Tuning a minibinder against dephospho-CoA kinase

The target is dephospho-CoA kinase from Selenomonadaceae, the enzyme that completes coenzyme A synthesis. The site spans several helices and loops and mixes hydrophobic, polar and charged residues. Every structure and binding effect here is computed, and none is measured.

Target sequence: MKVIGLTGGIACGKSTVSEVLRKEGAAIVDADAIAHELSRPGGGVYDFYVREFGKGILAADGTLDRAGIARRVFSDPALRDEVNARVHPLIRRTAMDRIADLREEGHAAVVLDAPLLFEAGWHRLVDESWVVAVPPDVQLMRLMARNPEMSEAEARARIAAQMPLAEKCARADIVIDNGGAREDMMRFVAELWGQRVAPPA

Starting binder, 87 residues in four helices: GLKEIIKIIESSDDKEDVAEVLYSAIVLKVADLSGREYPTNDDYIFAYFIANGLTGPGDPNDTVEEVKEDAIEILKEIFEVADELNQ

Here is the predicted structure of the unmutated complex.
Amino acid sequence: MKVIGLTGGIACGKSTVSEVLRKEGAAIVDADAIAHELSRPGGGVYDFYVREFGKGILAADGTLDRAGIARRVFSDPALRDEVNARVHPLIRRTAMDRIADLREEGHAAVVLDAPLLFEAGWHRLVDESWVVAVPPDVQLMRLMARNPEMSEAEARARIAAQMPLAEKCARADIVIDNGGAREDMMRFVAELWGQRVAPPA
Amino acid sequence: GLKEIIKIIESSDDKEDVAEVLYSAIVLKVADLSGREYPTNDDYIFAYFIANGLTGPGDPNDTVEEVKEDAIEILKEIFEVADELNQ
Repeated sequence: MKVIGLTGGIACGKSTVSEVLRKEGAAIVDADAIAHELSRPGGGVYDFYVREFGKGILAADGTLDRAGIARRVFSDPALRDEVNARVHPLIRRTAMDRIADLREEGHAAVVLDAPLLFEAGWHRLVDESWVVAVPPDVQLMRLMARNPEMSEAEARARIAAQMPLAEKCARADIVIDNGGAREDMMRFVAELWGQRVAPPA
Repeated sequence: GLKEIIKIIESSDDKEDVAEVLYSAIVLKVADLSGREYPTNDDYIFAYFIANGLTGPGDPNDTVEEVKEDAIEILKEIFEVADELNQ
């Protein structure tokens, strides 16, 4: 089974690429969904927060007091380090377990949809890294068009808050250019899938 | 500022967009409090777990309005703490 790591920059259109790949028959392992699921009651991240802070960090319905956790962890650098050291491996292990299950089920390929593919070192867990990218001026324009209340200065700050897209592109095995027509990108992705992924058995 | 970021979140109709705005705000605030001009990988990882792990933009059971409320509440707490630490 081939494991593809999929990432991209803000406003680059990674979700459109994921949709095309799903239609082509890819199984998707979504890192965002895993992170959230593990933070619900019964999840390993939920258990960590309850152990770390006690039941006082629970809302009335038994879910985490999200703002209370954010406040406590944000205010304490040592606690931020502990959260990073404890939470990240749980998410990573869960993602790898799901990939292993899909391999046993006989899937030809899986897409690991991971916004922090490079930042968190997940690129070492995949066979290929694919980055969805657009030219810098297109990225800025699309971000501002999506968020009409966002000033140009704010949009530039949001882009600067990410690992540079050029660095991701330089490290990736494949760069998917979404700077032009959406249909052209979608066709390229479908063709790329056919070229680099064996058909299901 | 906080007031401007809240306006951006309130005007959005996309859960993933809300989480990205929150993520970026956390990254920049953590780097600033640490006296750093540029974010580190640890800043990205921390901000990701707060924004995406706690707000759940990919969860089909959460409405966009629920994700916005969570994001705004988290953002207010973070900015309040940052103000306290600067005093």

Each mutant is made from the running best and compared with it, and its swaps carry forward only if it wins. Swaps are always in the binder, and the partners they touch belong to the target.

In the model, will Y23I/K29H let the binder engage the target more strongly? In helix 2, Y23 grazes target L116, A161 and Q162, and K29 rests on F74. No, less strongly, by prediction. Neither new residue keeps a steady contact, and helix 3 loses some too, which may explain the decline.

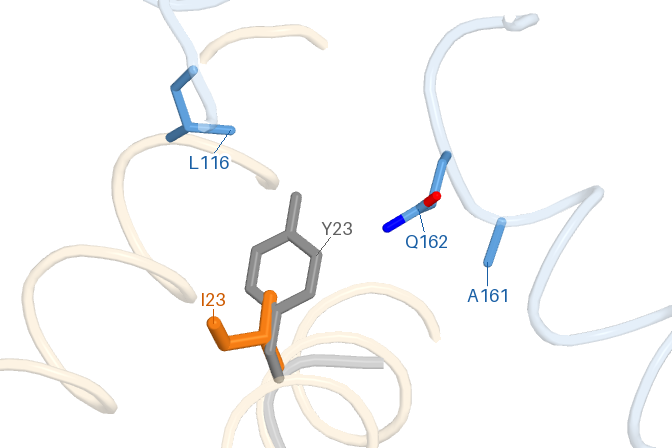
Y23I beside target L116, A161 and Q162, with the old side chain gray, the new one orange and target residues blue. Only one of the repeated predictions is pictured each time, with dashes for its possible hydrogen bonds; the description keeps to bonds found in a majority of the models.

True or false: G53S/L54F is predicted to bind less tightly than the running best. These helix 3 residues hydrogen-bond through their backbones to target S39 and R66, respectively. False; predicted binding is roughly equal. S53 trades its bond for contact with target A35, while F54 holds R66 and adds Y49 and I69. Gains and losses may cancel.

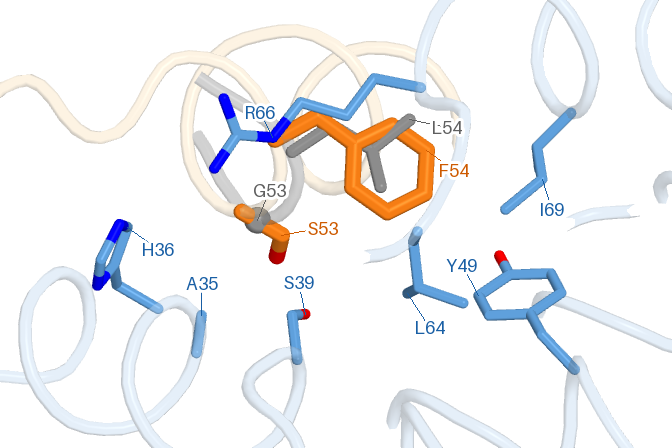
G53S and L54F among target A35, S39, Y49, R66 and I69.

Does I5M/A25L hurt or help? I5 in helix 1 brushes target E154, and A25 in helix 2 has no steady partner. Neither, in the model. M5 lies against target E154 and L25 against R158, but greasy contact with charged side chains probably earns little.

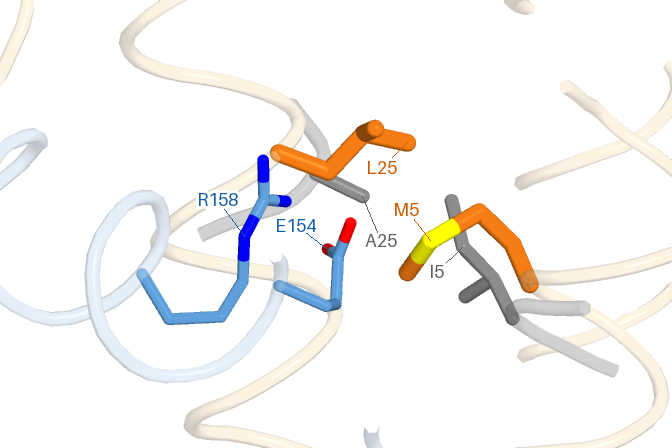
I5M and A25L with target E154 and R158.

True or false: I5L/I45H is expected to favor binding. I5 only skims target E154, while I45 in helix 3 sits against A120. False; computed binding is essentially unaffected. L5 meets target E154, and H45 adds a hydrogen bond to the E119 backbone. Binder F49 shifts off target H88 and I91 toward other partners, perhaps offsetting any gain.

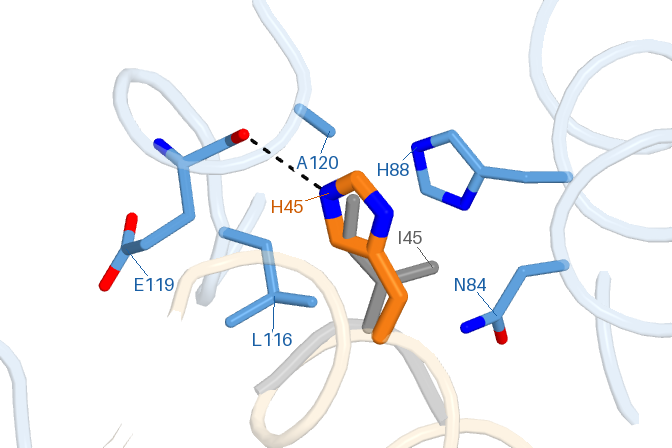
I45H near target N84, H88, E119 and A120.

What does E20N/I74H do to modelled binding? E20 in helix 2 touches target I10 and forms a salt bridge with R146; I74 in helix 4 lies along target R66, A67 and A70. It weakens predicted binding. N20 loses the bridge, and H74 retains only R66. Polar histidine may suit the two alanines poorly, though neither swap is tested alone.

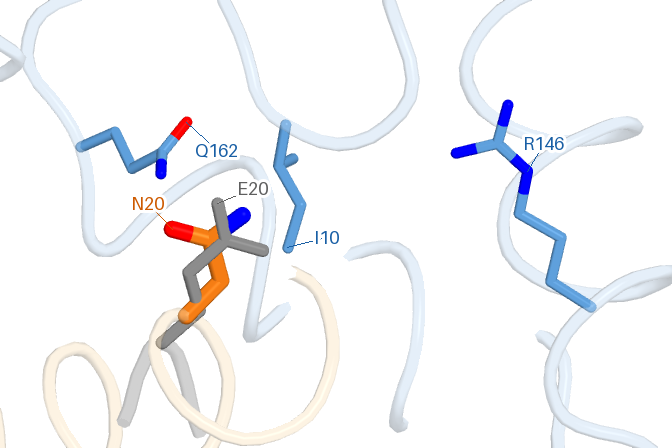
E20N with target I10, R146 and Q162.

Will V21F/N52F/L54V give a stronger predicted hold? V21 in helix 2 grazes target R158, while in helix 3 N52 touches D32 and L54 touches R66. No, the expected hold is about as strong. F21 reaches target L143, N147, M150 and R158, F52 makes only glancing contact, and V54 keeps R66. Lost polar links, including binder E20 to target R146, may balance the added packing.

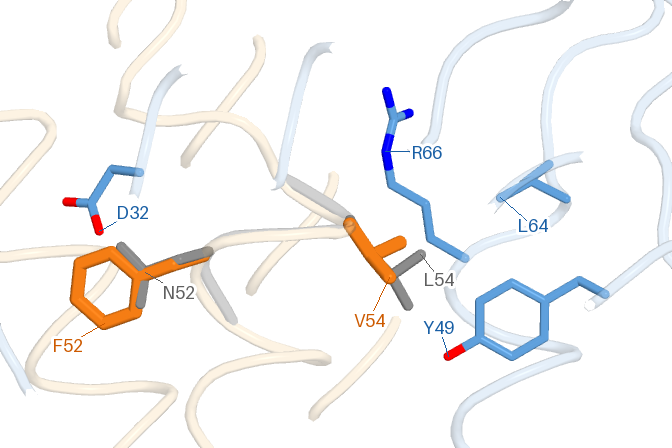
L54V and N52F near target D32, Y49, L64 and R66.

True or false: Y44R/N52F is expected to bind less tightly than the running best. Y44 in helix 3 contacts target E119 and hydrogen-bonds to the Q162 and M163 backbones; N52 rests on target D32. False; it is predicted to bind more tightly and becomes the running best. R44 bonds to the backbones of target A161 and Q162, and F52 lies against D32. Arginine donates hydrogen bonds readily to backbone carbonyls, a plausible benefit, but the credit belongs to the pair.

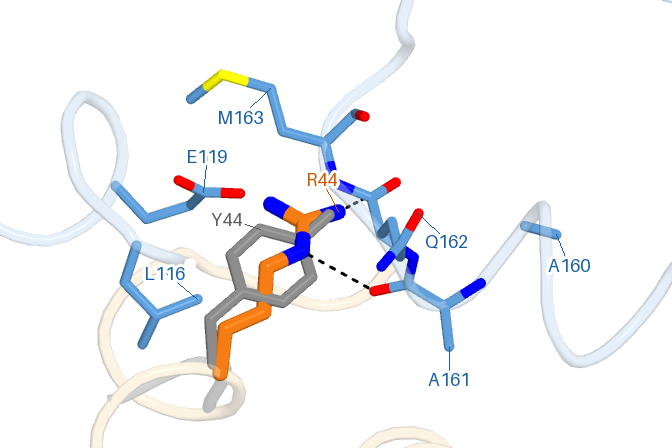
Y44R beside target E119, A161, Q162 and M163.

Say whether D62R/E84Y hurts or helps. D62, in a loop, brushes target H36, and E84 in helix 4 pairs with target R71. Neither, as modelled. R62 sits near the like charge of target R66, and Y84 has no steady partner. Both changes look unfavorable, so the contacts do not explain the tie.

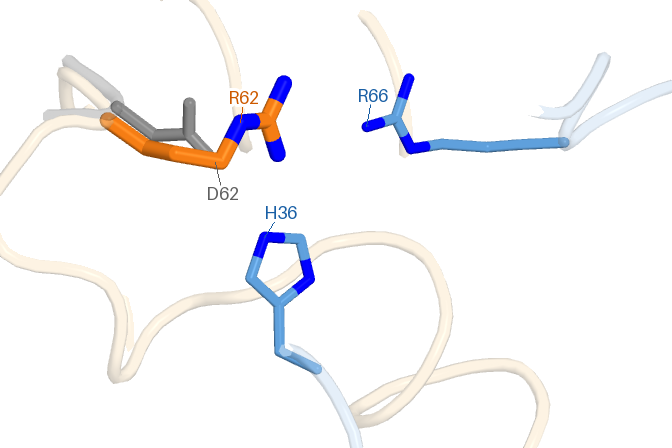
D62R with target H36 and R66.

True or false: relative to the running best, L54F/E77D would favor binding in the model. L54 touches target R66 and I69, and E77 in helix 4 touches A67 and forms a salt bridge with R71. False; predicted binding stays about level. F54 adds target S39 and Y49, and the shorter D77 keeps the bridge but leaves A67. Extra bulk at position 54 again seems to buy little.

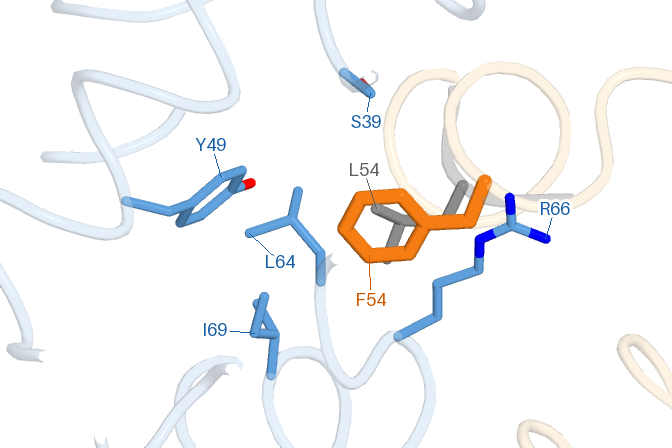
L54F among target S39, Y49, R66 and I69.

What does N41R/L54Y do to predicted binding? In helix 3, N41 leans on target E119, and L54 on R66 and I69. It weakens binding in the model. R41 hydrogen-bonds to the target E119 backbone, and Y54 gains bonds to target H36 and Y49. These gains do not explain the drop, though losses elsewhere, such as the bridge from binder E20 to target R158, may contribute.

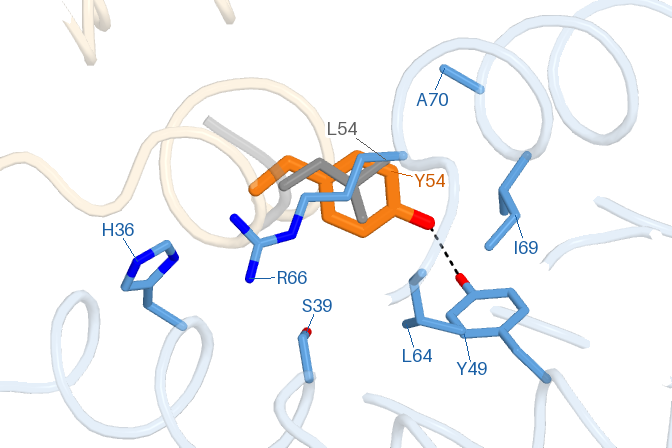
L54Y near target H36, Y49, R66 and I69.

Is Y48W/D62R/E77V expected to let the binder engage more strongly? Y48 in helix 3 hydrogen-bonds to target A31 and D32 and touches L116; D62 skims target H36, and E77 pairs with R71. Yes, more strongly by prediction, and this becomes the running best. W48 keeps a bond to target D32 while nestling among A31, A35, I91, L116 and W122. R62 again nears target R66, and V77 touches R71 without a bridge. The larger ring probably fills a hydrophobic pocket better, although its effect is not isolated.

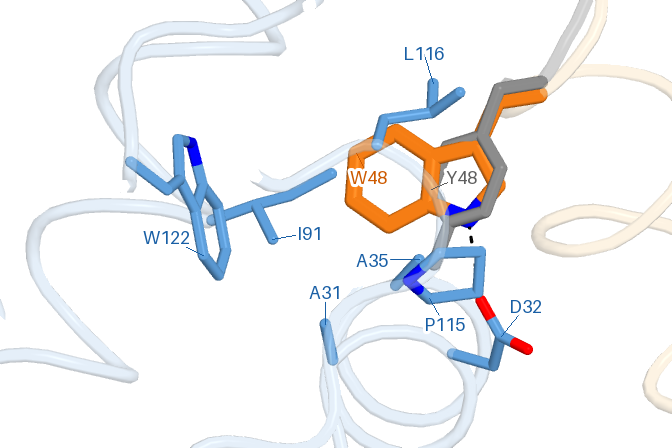
Y48W among target A31, D32, A35, I91, L116 and W122.

True or false: D17Y/P39F/D42L is predicted to bind less tightly. D17 in helix 2 forms salt bridges with target R146 and R158, loop residue P39 grazes A160 and A161, and the backbone of D42 in helix 3 bonds to N84. True; it is expected to bind less tightly. Y17 exchanges its bridges for packing against target L143, R146 and N147, F39 settles onto both alanines, and L42 keeps the backbone bond. The bulky tyrosine may unsettle helix 1, which loses hydrogen bonds, but any of the swaps could be responsible.

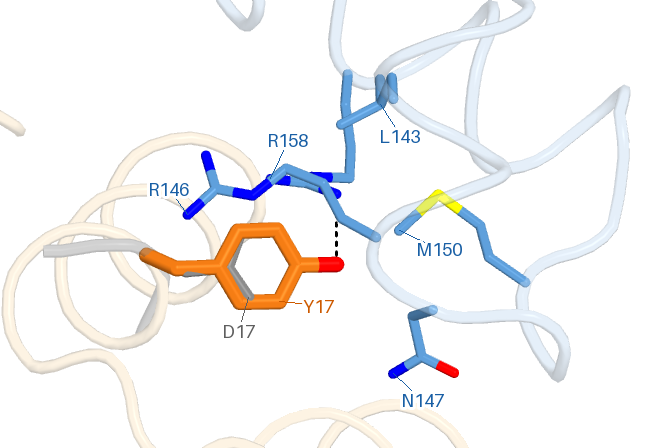
D17Y beside target L143, R146, N147 and R158.

Does F49I/I78L hurt or help? F49 in helix 3 contacts target V83, N84, V87, H88 and I91, and I78 in helix 4 meets target F74. It helps predicted binding and becomes the running best. I49 keeps target V83, V87 and H88, and L78 stays on F74. Binder I45 and F46 gain target H88 and V83, while binder I26 replaces K29, V30 and L33 against F74. A smaller side chain at 49 may let its neighbors seat better.

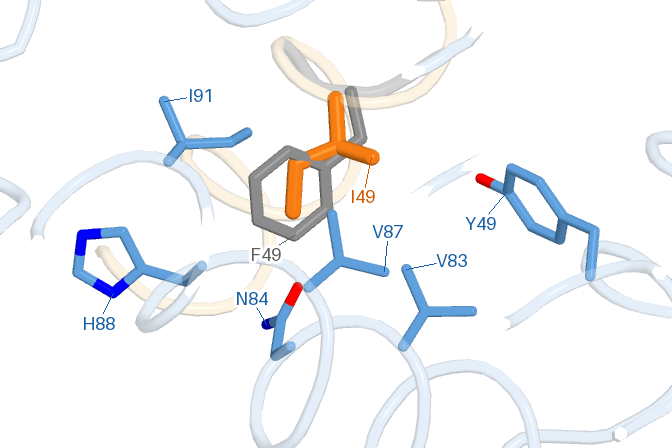
F49I among target V83, N84, V87, H88 and I91.

True or false: D17N/A25R is predicted to favor binding. D17 pairs with target R146, and A25 still lacks a steady partner. False; computed binding hardly moves. N17 hydrogen-bonds to target N147 and R158, and R25 forms a salt bridge with E154, perhaps making up for the bridge lost at 17.

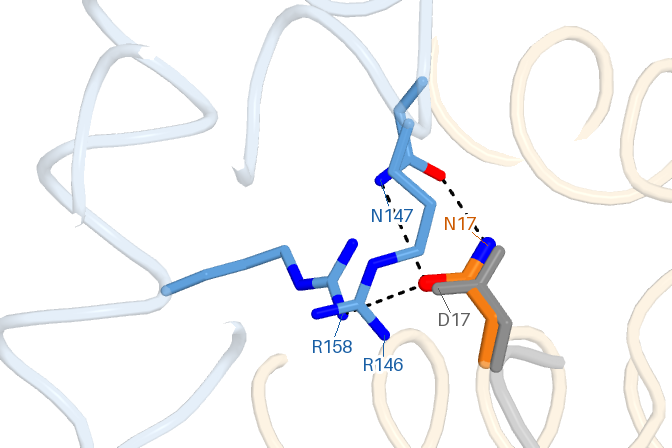
D17N with target R146, N147 and R158.

What does E20I/N41T do to computed binding? E20 bridges to target R146, and N41 rests on target E119. Nothing notable; predicted binding holds steady. I20 touches target I10 instead, and T41 only brushes E119, suggesting that both original contacts are dispensable here.

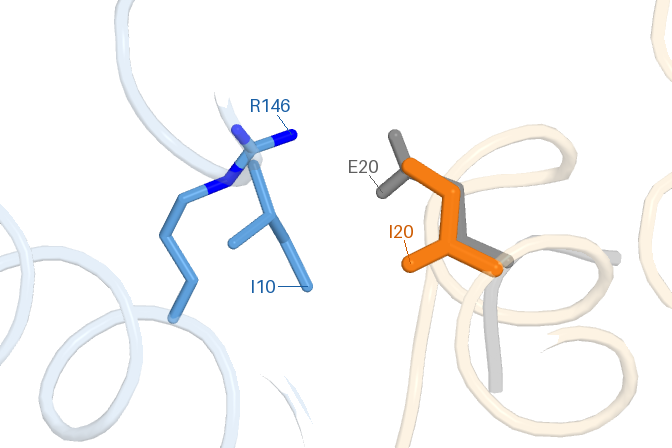
E20I with target I10 and R146.

The overall best carries Y44R/Y48W/F49I/N52F/D62R/E77V/I78L. It is predicted to bind far better than the start, and its interface is modelled with confidence.

Its sequence: GLKEIIKIIESSDDKEDVAEVLYSAIVLKVADLSGREYPTNDDRIFAWIIAFGLTGPGDPNRTVEEVKEDAIEILKVLFEVADELNQ

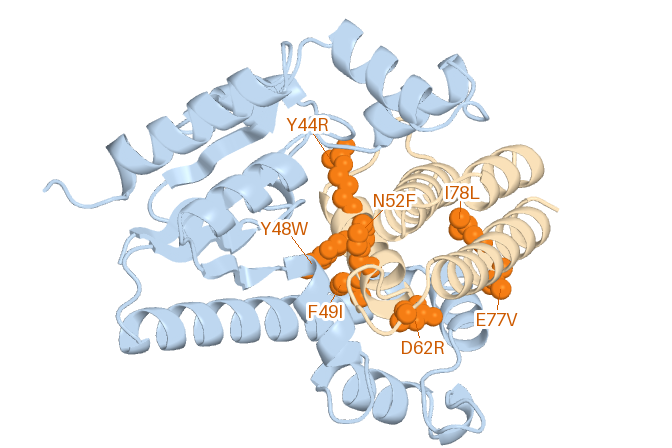
The whole final complex, with the target pale blue, the binder pale orange and side chains that differ from the start as orange spheres.

The predictions favor an interface built around binder helix 3. They point to arginine at 44 for the backbone of target A161 and Q162, tryptophan at 48 for the pocket beside D32, and a compact hydrophobic residue at 49 against V83, V87 and H88. Phenylalanine at 52 accompanies these, and binder I26, F46, I74, L78 and V81 surround target F74 with hydrophobic side chains. Every gain comes from combined swaps, so individual preferences remain inferences.

The predictions tolerate leucine, valine or phenylalanine at binder position 54, and the loss of some salt bridges. They disfavor the combinations that strip contacts from 23 and 29, put histidine at 74, pair arginine at 41 with tyrosine at 54, or add hydrophobic bulk at 17, 39 and 42. Extra contacts alone often bring no predicted gain, and how well the central side chains fit appears to matter more.